# Swapping side chains on a nanobody against a Bdellovibrio YtkA-like protein

The patch this nanobody covered was part strand and part loop. The strands offered a tryptophan and other nonpolar side chains among charged ones, while the loops presented a leucine, an arginine and a stretch of accessible backbone. The target was a YtkA-like domain-containing protein from an unclassified Bdellovibrio.

Target sequence: MRYVLVLLMALSFETAFAKKKGKAPEGCDMYFSQQKFCGVVTWTKKPVVVAAPTAKDAAEFDLKLWDLNQGRQLNKPAVLKADQQLVVSLYMPDMGHGSEPVVLKKDDKVPGLYHVTQVLFSMEGAWEIRGRIQQGTKTIDSAAMPFMFK

Starting nanobody: QVQLVESGGGLVQTGDSLRLSCAASGRTFSDYIMGWFRQAPGKERELVAAILHKGIFTYYADFAKGRFTISRDNAKNMLYLRMSSLKPEDTAVYYCAAMYRISDGTGPEDYDYWGQGTQVTVSS

Backbone model:
Amino acid sequence: MRYVLVLLMALSFETAFAKKKGKAPEGCDMYFSQQKFCGVVTWTKKPVVVAAPTAKDAAEFDLKLWDLNQGRQLNKPAVLKADQQLVVSLYMPDMGHGSEPVVLKKDDKVPGLYHVTQVLFSMEGAWEIRGRIQQGTKTIDSAAMPFMFK
Amino acid sequence: QVQLVESGGGLVQTGDSLRLSCAASGRTFSDYIMGWFRQAPGKERELVAAILHKGIFTYYADFAKGRFTISRDNAKNMLYLRMSSLKPEDTAVYYCAAMYRISDGTGPEDYDYWGQGTQVTVSS
């Protein structure tokens, strides 16, 4: 029930994403241009194409955010404010729909690090891994990483 | 699993430059954050510099800033440390290290794999 409502709202917003995204700066897989946050995606369980995928086939990745306002320094993570949150979703621009919700968990010890699990691409083709930074109910920044699932 | 072997150490004079190399073998060198550490006699192992997977983000200890440059070549599975303006206090065993999980990368406890080390001695 809740995920269905989130998916419908996400589909509307996902269309707006496609119209506004430029190329990420060198070394950033995702770029939140309003905050100047650089996201780096590291697959911890790589996506695989299988004939009949189940939850055990789901991919997983880490997303680490760095604050480019402080240069390209490994010890300068991007830290969201207490009233802000990160939302991650999968979207197929050419098909106009998303996938099942991913699970996002902020790391307990490493600032700016997020674990993303239950990453299931519903079909082969061109996807975007999308991020939104929300403050309350308002999206204040967004980023996308193109991904070809084949 | 990655195996690391350092080279390029030796005896040099104050003010000299030296380039250390670290050859990585095994799979997926480009999946690791890499670092150089050093350990002088009687001292704890300390970070010199670290570099992210794609070589764009770096970190330098204060003593290294402006004198040392970390770089990597993912096509050749090589990590480098170019050291210039060397001083006697730079005398240490230098270690190449790798960590798989993304972290701040500032302490030795974060690194999973280590080389055997290469001695650098800087004479007066």

All structures and binding effects here were computed, and would take experiments to confirm. Residues are numbered sequentially along each chain, without an antibody numbering scheme. Each round made its swaps in the best design so far.

## Round 1: T58->Q/Y59->I

In the binder's CDR2, T58 made backbone-to-backbone hydrogen bonds with target R72 and L74, and Y59 rested on target L74 and N75. The pair of swaps likely lost on binding, by a wide margin. No reliable pose emerged, so neither could be singled out.

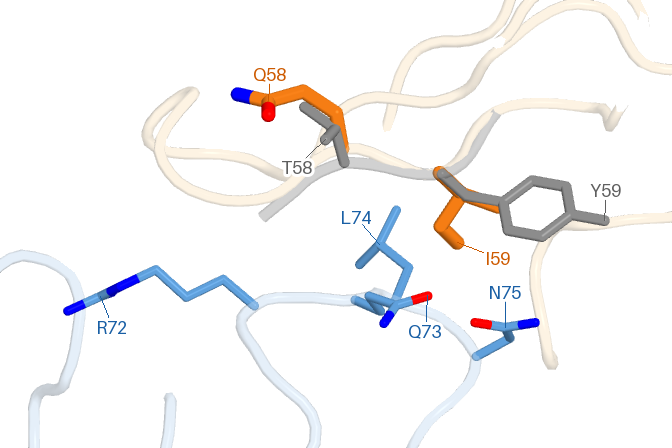
T58->Q/Y59->I overlaid on the earlier pose near target R72, L74 and N75, with old side chains gray, new ones orange and target residues blue. Only one of the repeated predictions is pictured each time, with dashes for its possible hydrogen bonds; the discussion ignores those that don't recur across predictions.

## Round 2: I56->V

Binder I56, in CDR2, lay against target E26 and R72. Predicted affinity stayed about flat. The shorter valine kept E26 but gave up R72, suggesting that the extra carbon mattered little. The starting design stayed.

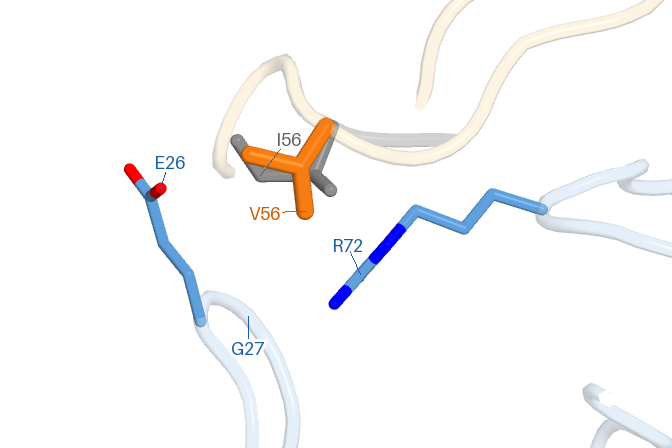
I56->V beside target E26, G27 and R72.

## Round 3: R101->N/I102->T

In CDR3, binder R101 grazed target H115, while I102 sat against target T42, K64 and L113. By the model's reckoning, this variant was a far weaker binder, with no trustworthy pose. A smaller, polar threonine may have packed poorly there, but the lost arginine could also have mattered.

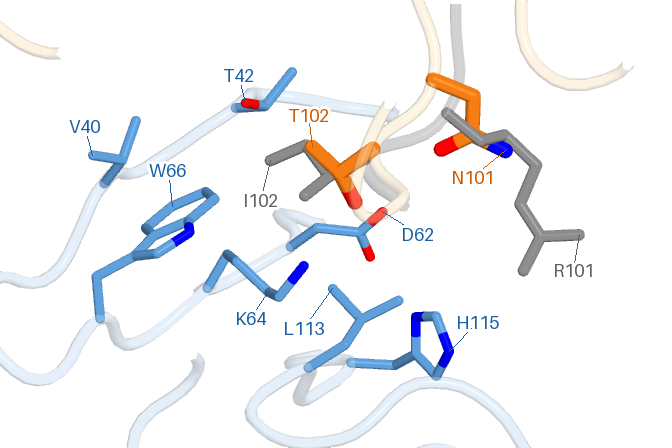
R101->N/I102->T with target T42, K64, L113 and H115.

## Round 4: H53->S

Binder H53, in CDR2, only brushed target T42. The swap was a predicted regression from the starting design. The pose became uncertain, which so faint a contact did not explain.

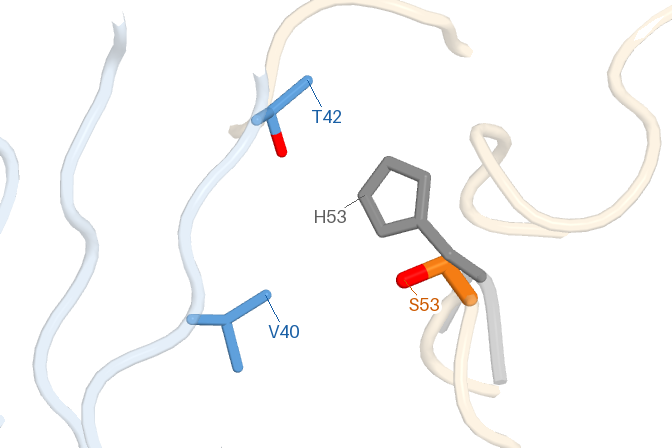
H53->S near target V40 and T42.

## Round 5: Y59->W

Binder Y59 leaned on target L74 and N75. Tryptophan was computed to be unfavorable for binding, and gave no dependable pose. With round 1, this hinted that the spot suited tyrosine's particular shape or hydroxyl.

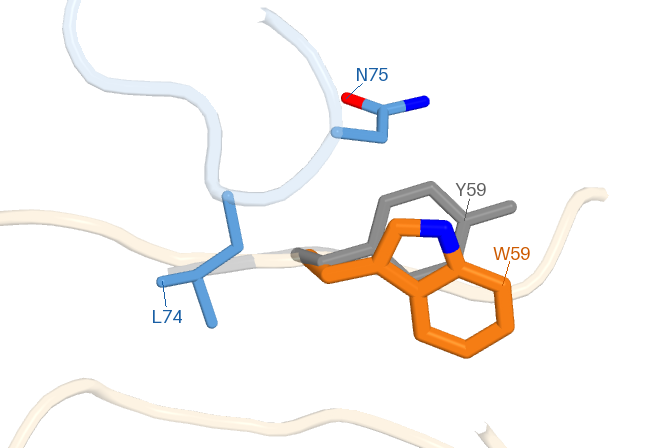
Y59->W next to target L74 and N75.

## Round 6: A50->P/I56->R

Binder A50, in CDR2, hardly reached target L74, and I56 contacted target E26 and R72. Against the starting design, the pair was expected to lose heavily on binding. The model found no convincing pose. Proline could have distorted the binder's strand, or arginine could have been repelled by target R72.

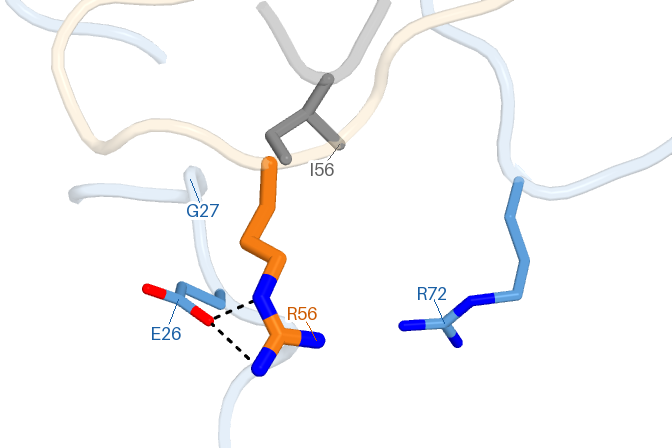
I56->R with target E26, G27 and R72.

## Round 7: I56->V/T58->F

Binder I56 touched target E26 and R72, and T58 paired its backbone with target R72 and L74. Predicted affinity went up, and this became the best design so far.

F58 kept the backbone pairing, while V56 touched both E26 and R72 and added a backbone hydrogen bond to R72. Valine alone had been neutral, which pointed to phenylalanine, at least in valine's company. Its ring showed no new target packing, so it may have helped by steadying the binder's strand.

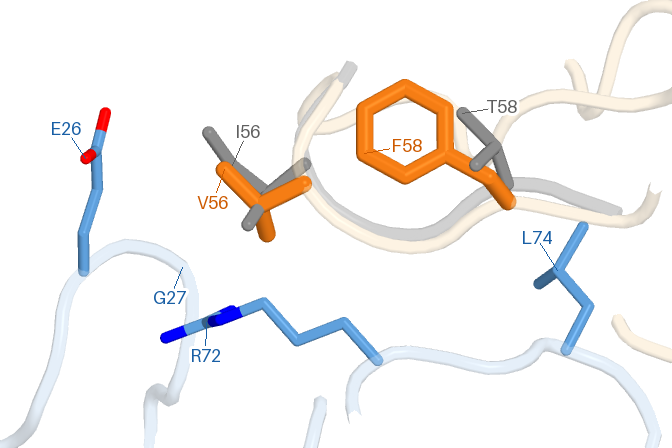
I56->V/T58->F alongside target E26, R72 and L74.

## Round 8: A50->M/V56->H

Binder A50 sat at the fringe of target L74, while V56 packed against target E26 and R72 and hydrogen-bonded to R72. The model judged the variant a weaker binder than the best design so far.

M50 reached L74, and binder L52 picked up target V40. However, H56 traded R72 for target G27, and binder D104 lost its salt bridge to target K64. The added packing apparently did not make up for the losses, though the blame could not be split.

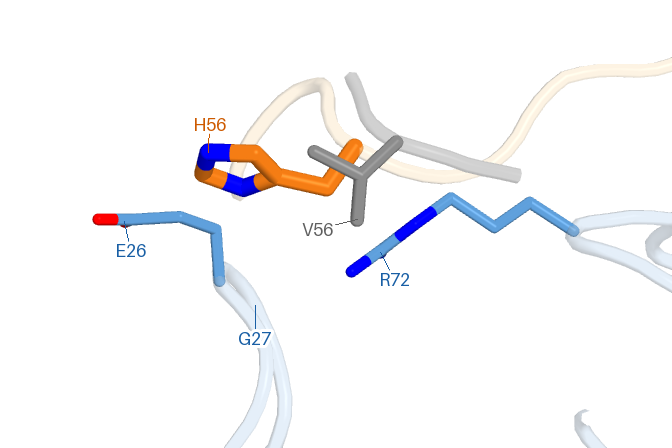
V56->H beside target E26, G27 and R72.

## Round 9: I51->T

Binder I51, in CDR2, made only glancing contact with target L74. The swap was a large predicted step backward, leaving no credible pose. This isoleucine usually points into a nanobody's core, so a polar replacement may have unsettled the loop.

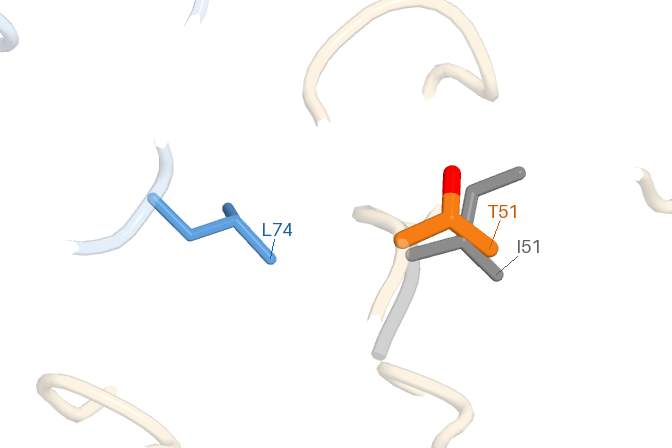
I51->T near target L74.

## Round 10: D31->T

Binder D31, in CDR1, had no lasting contact with the target. Threonine was predicted to favor binding, and was carried forward.

T31 made no steady contact either. Elsewhere, binder I33 settled against target L74, and binder I102 shifted from target K64 toward D62 and L113. Any benefit was probably indirect, perhaps through loop shape or the removal of a negative charge.

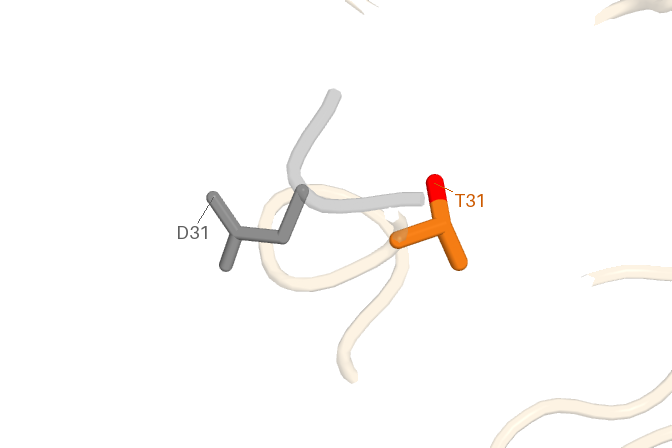
D31->T, with the old binder overlaid on the new pose and no target residue close enough to draw.

## Round 11: V56->A/Y59->G

Binder V56 met target E26 and R72, hydrogen-bonding to the latter, and Y59 covered target L74 and N75. This pair likely lost badly to the best design so far, and its pose was unresolved. Both swaps removed packing surface, and glycine may also have loosened the backbone beside the paired strand.

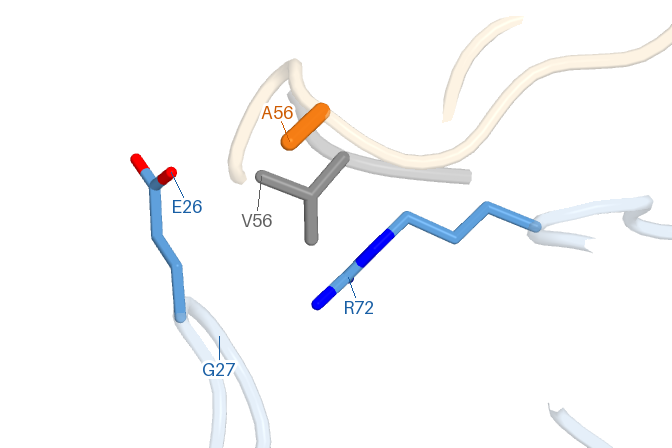
V56->A overlaid on the earlier pose, with target E26, G27 and R72.

## Round 12: K54->R/V56->P

Binder K54, in CDR2, lay against target G27 and V40 and formed a salt bridge with target D29. V56 held its contacts with target E26 and R72. Computed affinity was essentially unchanged, and the swaps were not kept.

R54 preserved the salt bridge and exchanged its packing for a hydrogen bond to the backbone of target V41. P56 retained the packing without the hydrogen bond. A positive charge at 54 and a compact nonpolar residue at 56 seemed to suffice.

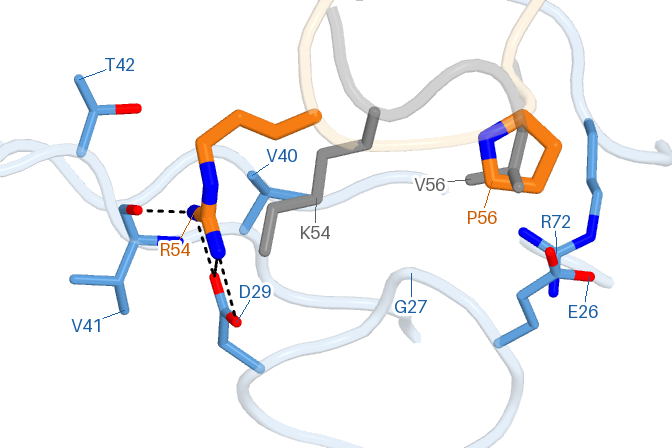
K54->R/V56->P among target E26, D29, V41 and R72.

## Round 13: K54->L/F58->Y

Binder K54 bridged to target D29 and touched G27 and V40, while F58 was backbone-paired with target R72 and L74. The modelled variant bound far more weakly and had no reliable pose. Leucine could not form the salt bridge, a plausible cause, although this round could not separate it from the tyrosine.

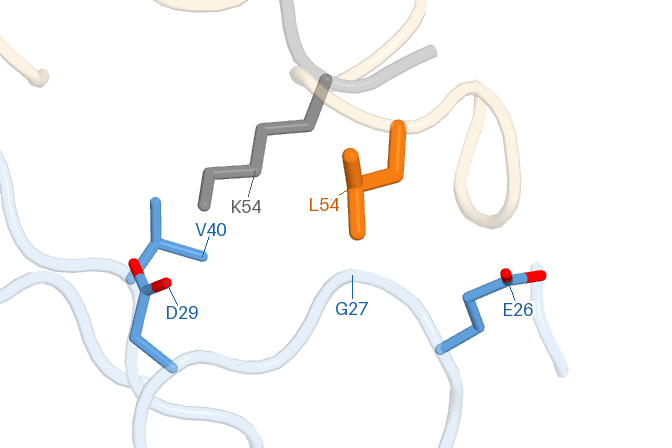
K54->L near target G27, D29 and V40.

## Round 14: Y32->F/F58->Y

Binder Y32, in CDR1, skimmed target T42, K64 and W66, and F58 hydrogen-bonded through its backbone to target R72 and L74. The prediction showed no real change from the best design so far, which stayed.

F32 packed against W66, and Y58 kept the pairing. Tyrosine therefore looked tolerable at 58, making K54->L the likelier culprit in round 13.

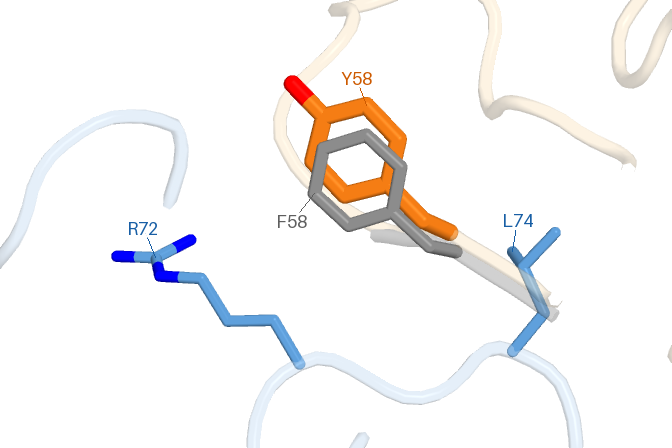
F58->Y beside target R72 and L74.

## Round 15: L52->D/H53->S

In CDR2, binder L52 rested on target W66 and L74, and H53 lightly touched target V40 and T42. Together the swaps were computed to favor binding, and both were kept.

D52 only grazed W66 and L74, and S53 only V40. Binder F57 gained packing with target Q73. Meanwhile, binder I33 lost its packing on L74, I102 left target D62, and V56 lost its hydrogen bond to target R72.

These contacts did not explain the gain. H53->S alone had hurt the starting design, so its effect probably depended on context. Aspartate and serine often stabilize tight turns, which is one possibility here.

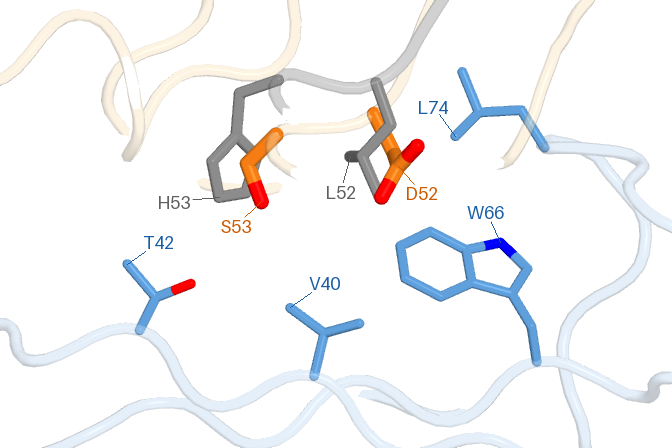
L52->D/H53->S with target V40, T42, W66 and L74.

## Round 16: F58->L/I102->L

Binder F58 paired its backbone with target R72 and L74, and I102 sat on target L113. The two leucines likely lost on binding, and by a lot.

Both kept those contacts, and binder I33 even regained target L74, so the contacts offered no explanation. The ring at 58 or isoleucine's branching at 102 may have helped hold the binder in shape.

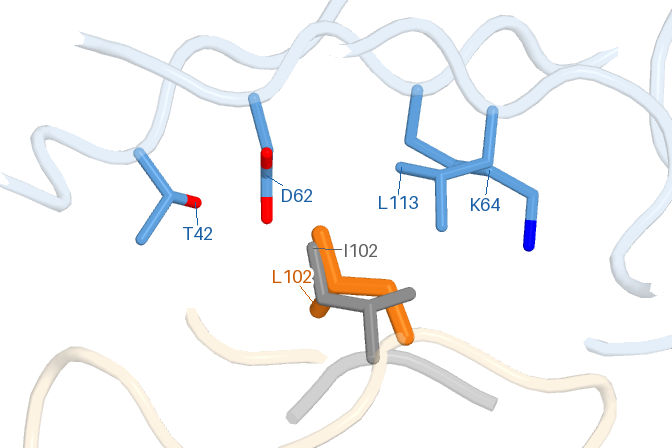
I102->L near target T42, D62, K64 and L113.

## Round 17: I33->V

Binder I33, in CDR1, was just within reach of target L74. Predicted affinity went down. V33 still skimmed L74, and binder D104 recovered its salt bridge with target K64, so the contacts left the drop unexplained.

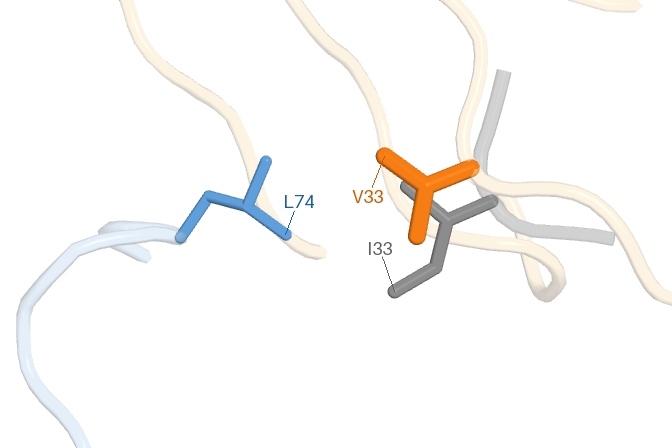
I33->V next to target L74.

## The final design

The overall best came from round 15, carrying D31->T/L52->D/H53->S/I56->V/T58->F. It was predicted to bind far better than the start, with a confidently modelled interface.

Final nanobody: QVQLVESGGGLVQTGDSLRLSCAASGRTFSTYIMGWFRQAPGKERELVAAIDSKGVFFYYADFAKGRFTISRDNAKNMLYLRMSSLKPEDTAVYYCAAMYRISDGTGPEDYDYWGQGTQVTVSS

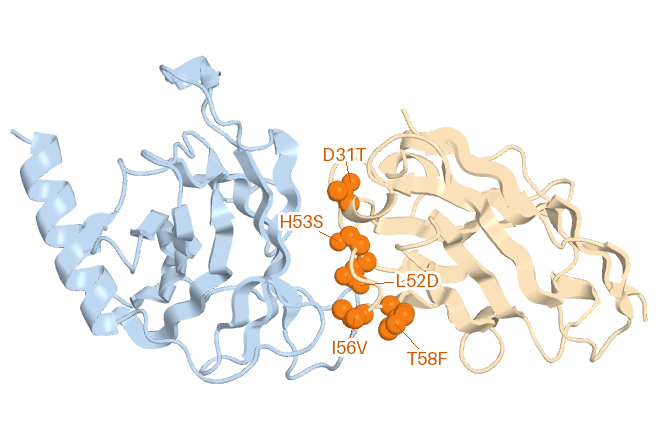
The final complex, with the target pale blue, the binder pale orange and side chains that differ from the start as orange spheres.

## What this target wants

The predictions favored an interface carried by the binder's CDR2. At its center, F57, which was never swapped, packed against target C38, W66, L68, R72, Q73 and L74. Position 58 paired its backbone with target R72 and L74 and did best with an aromatic side chain, while position 59 preferred tyrosine over target L74 and N75.

Binder position 54 appeared to need a positive charge facing target D29, and 56 suited a compact nonpolar residue against target E26 and R72. In CDR3, I102 rested on target L113 and D104 on target V110. The D104 salt bridge to target K64 seemed dispensable.

Away from the main contacts, the predictions favored T31 and the D52/S53 pair in the binder. They argued against making I51 polar, shortening I33 or replacing Y59. Removing the charge at 54 and changing I102 also looked risky, though both were tried only alongside other swaps.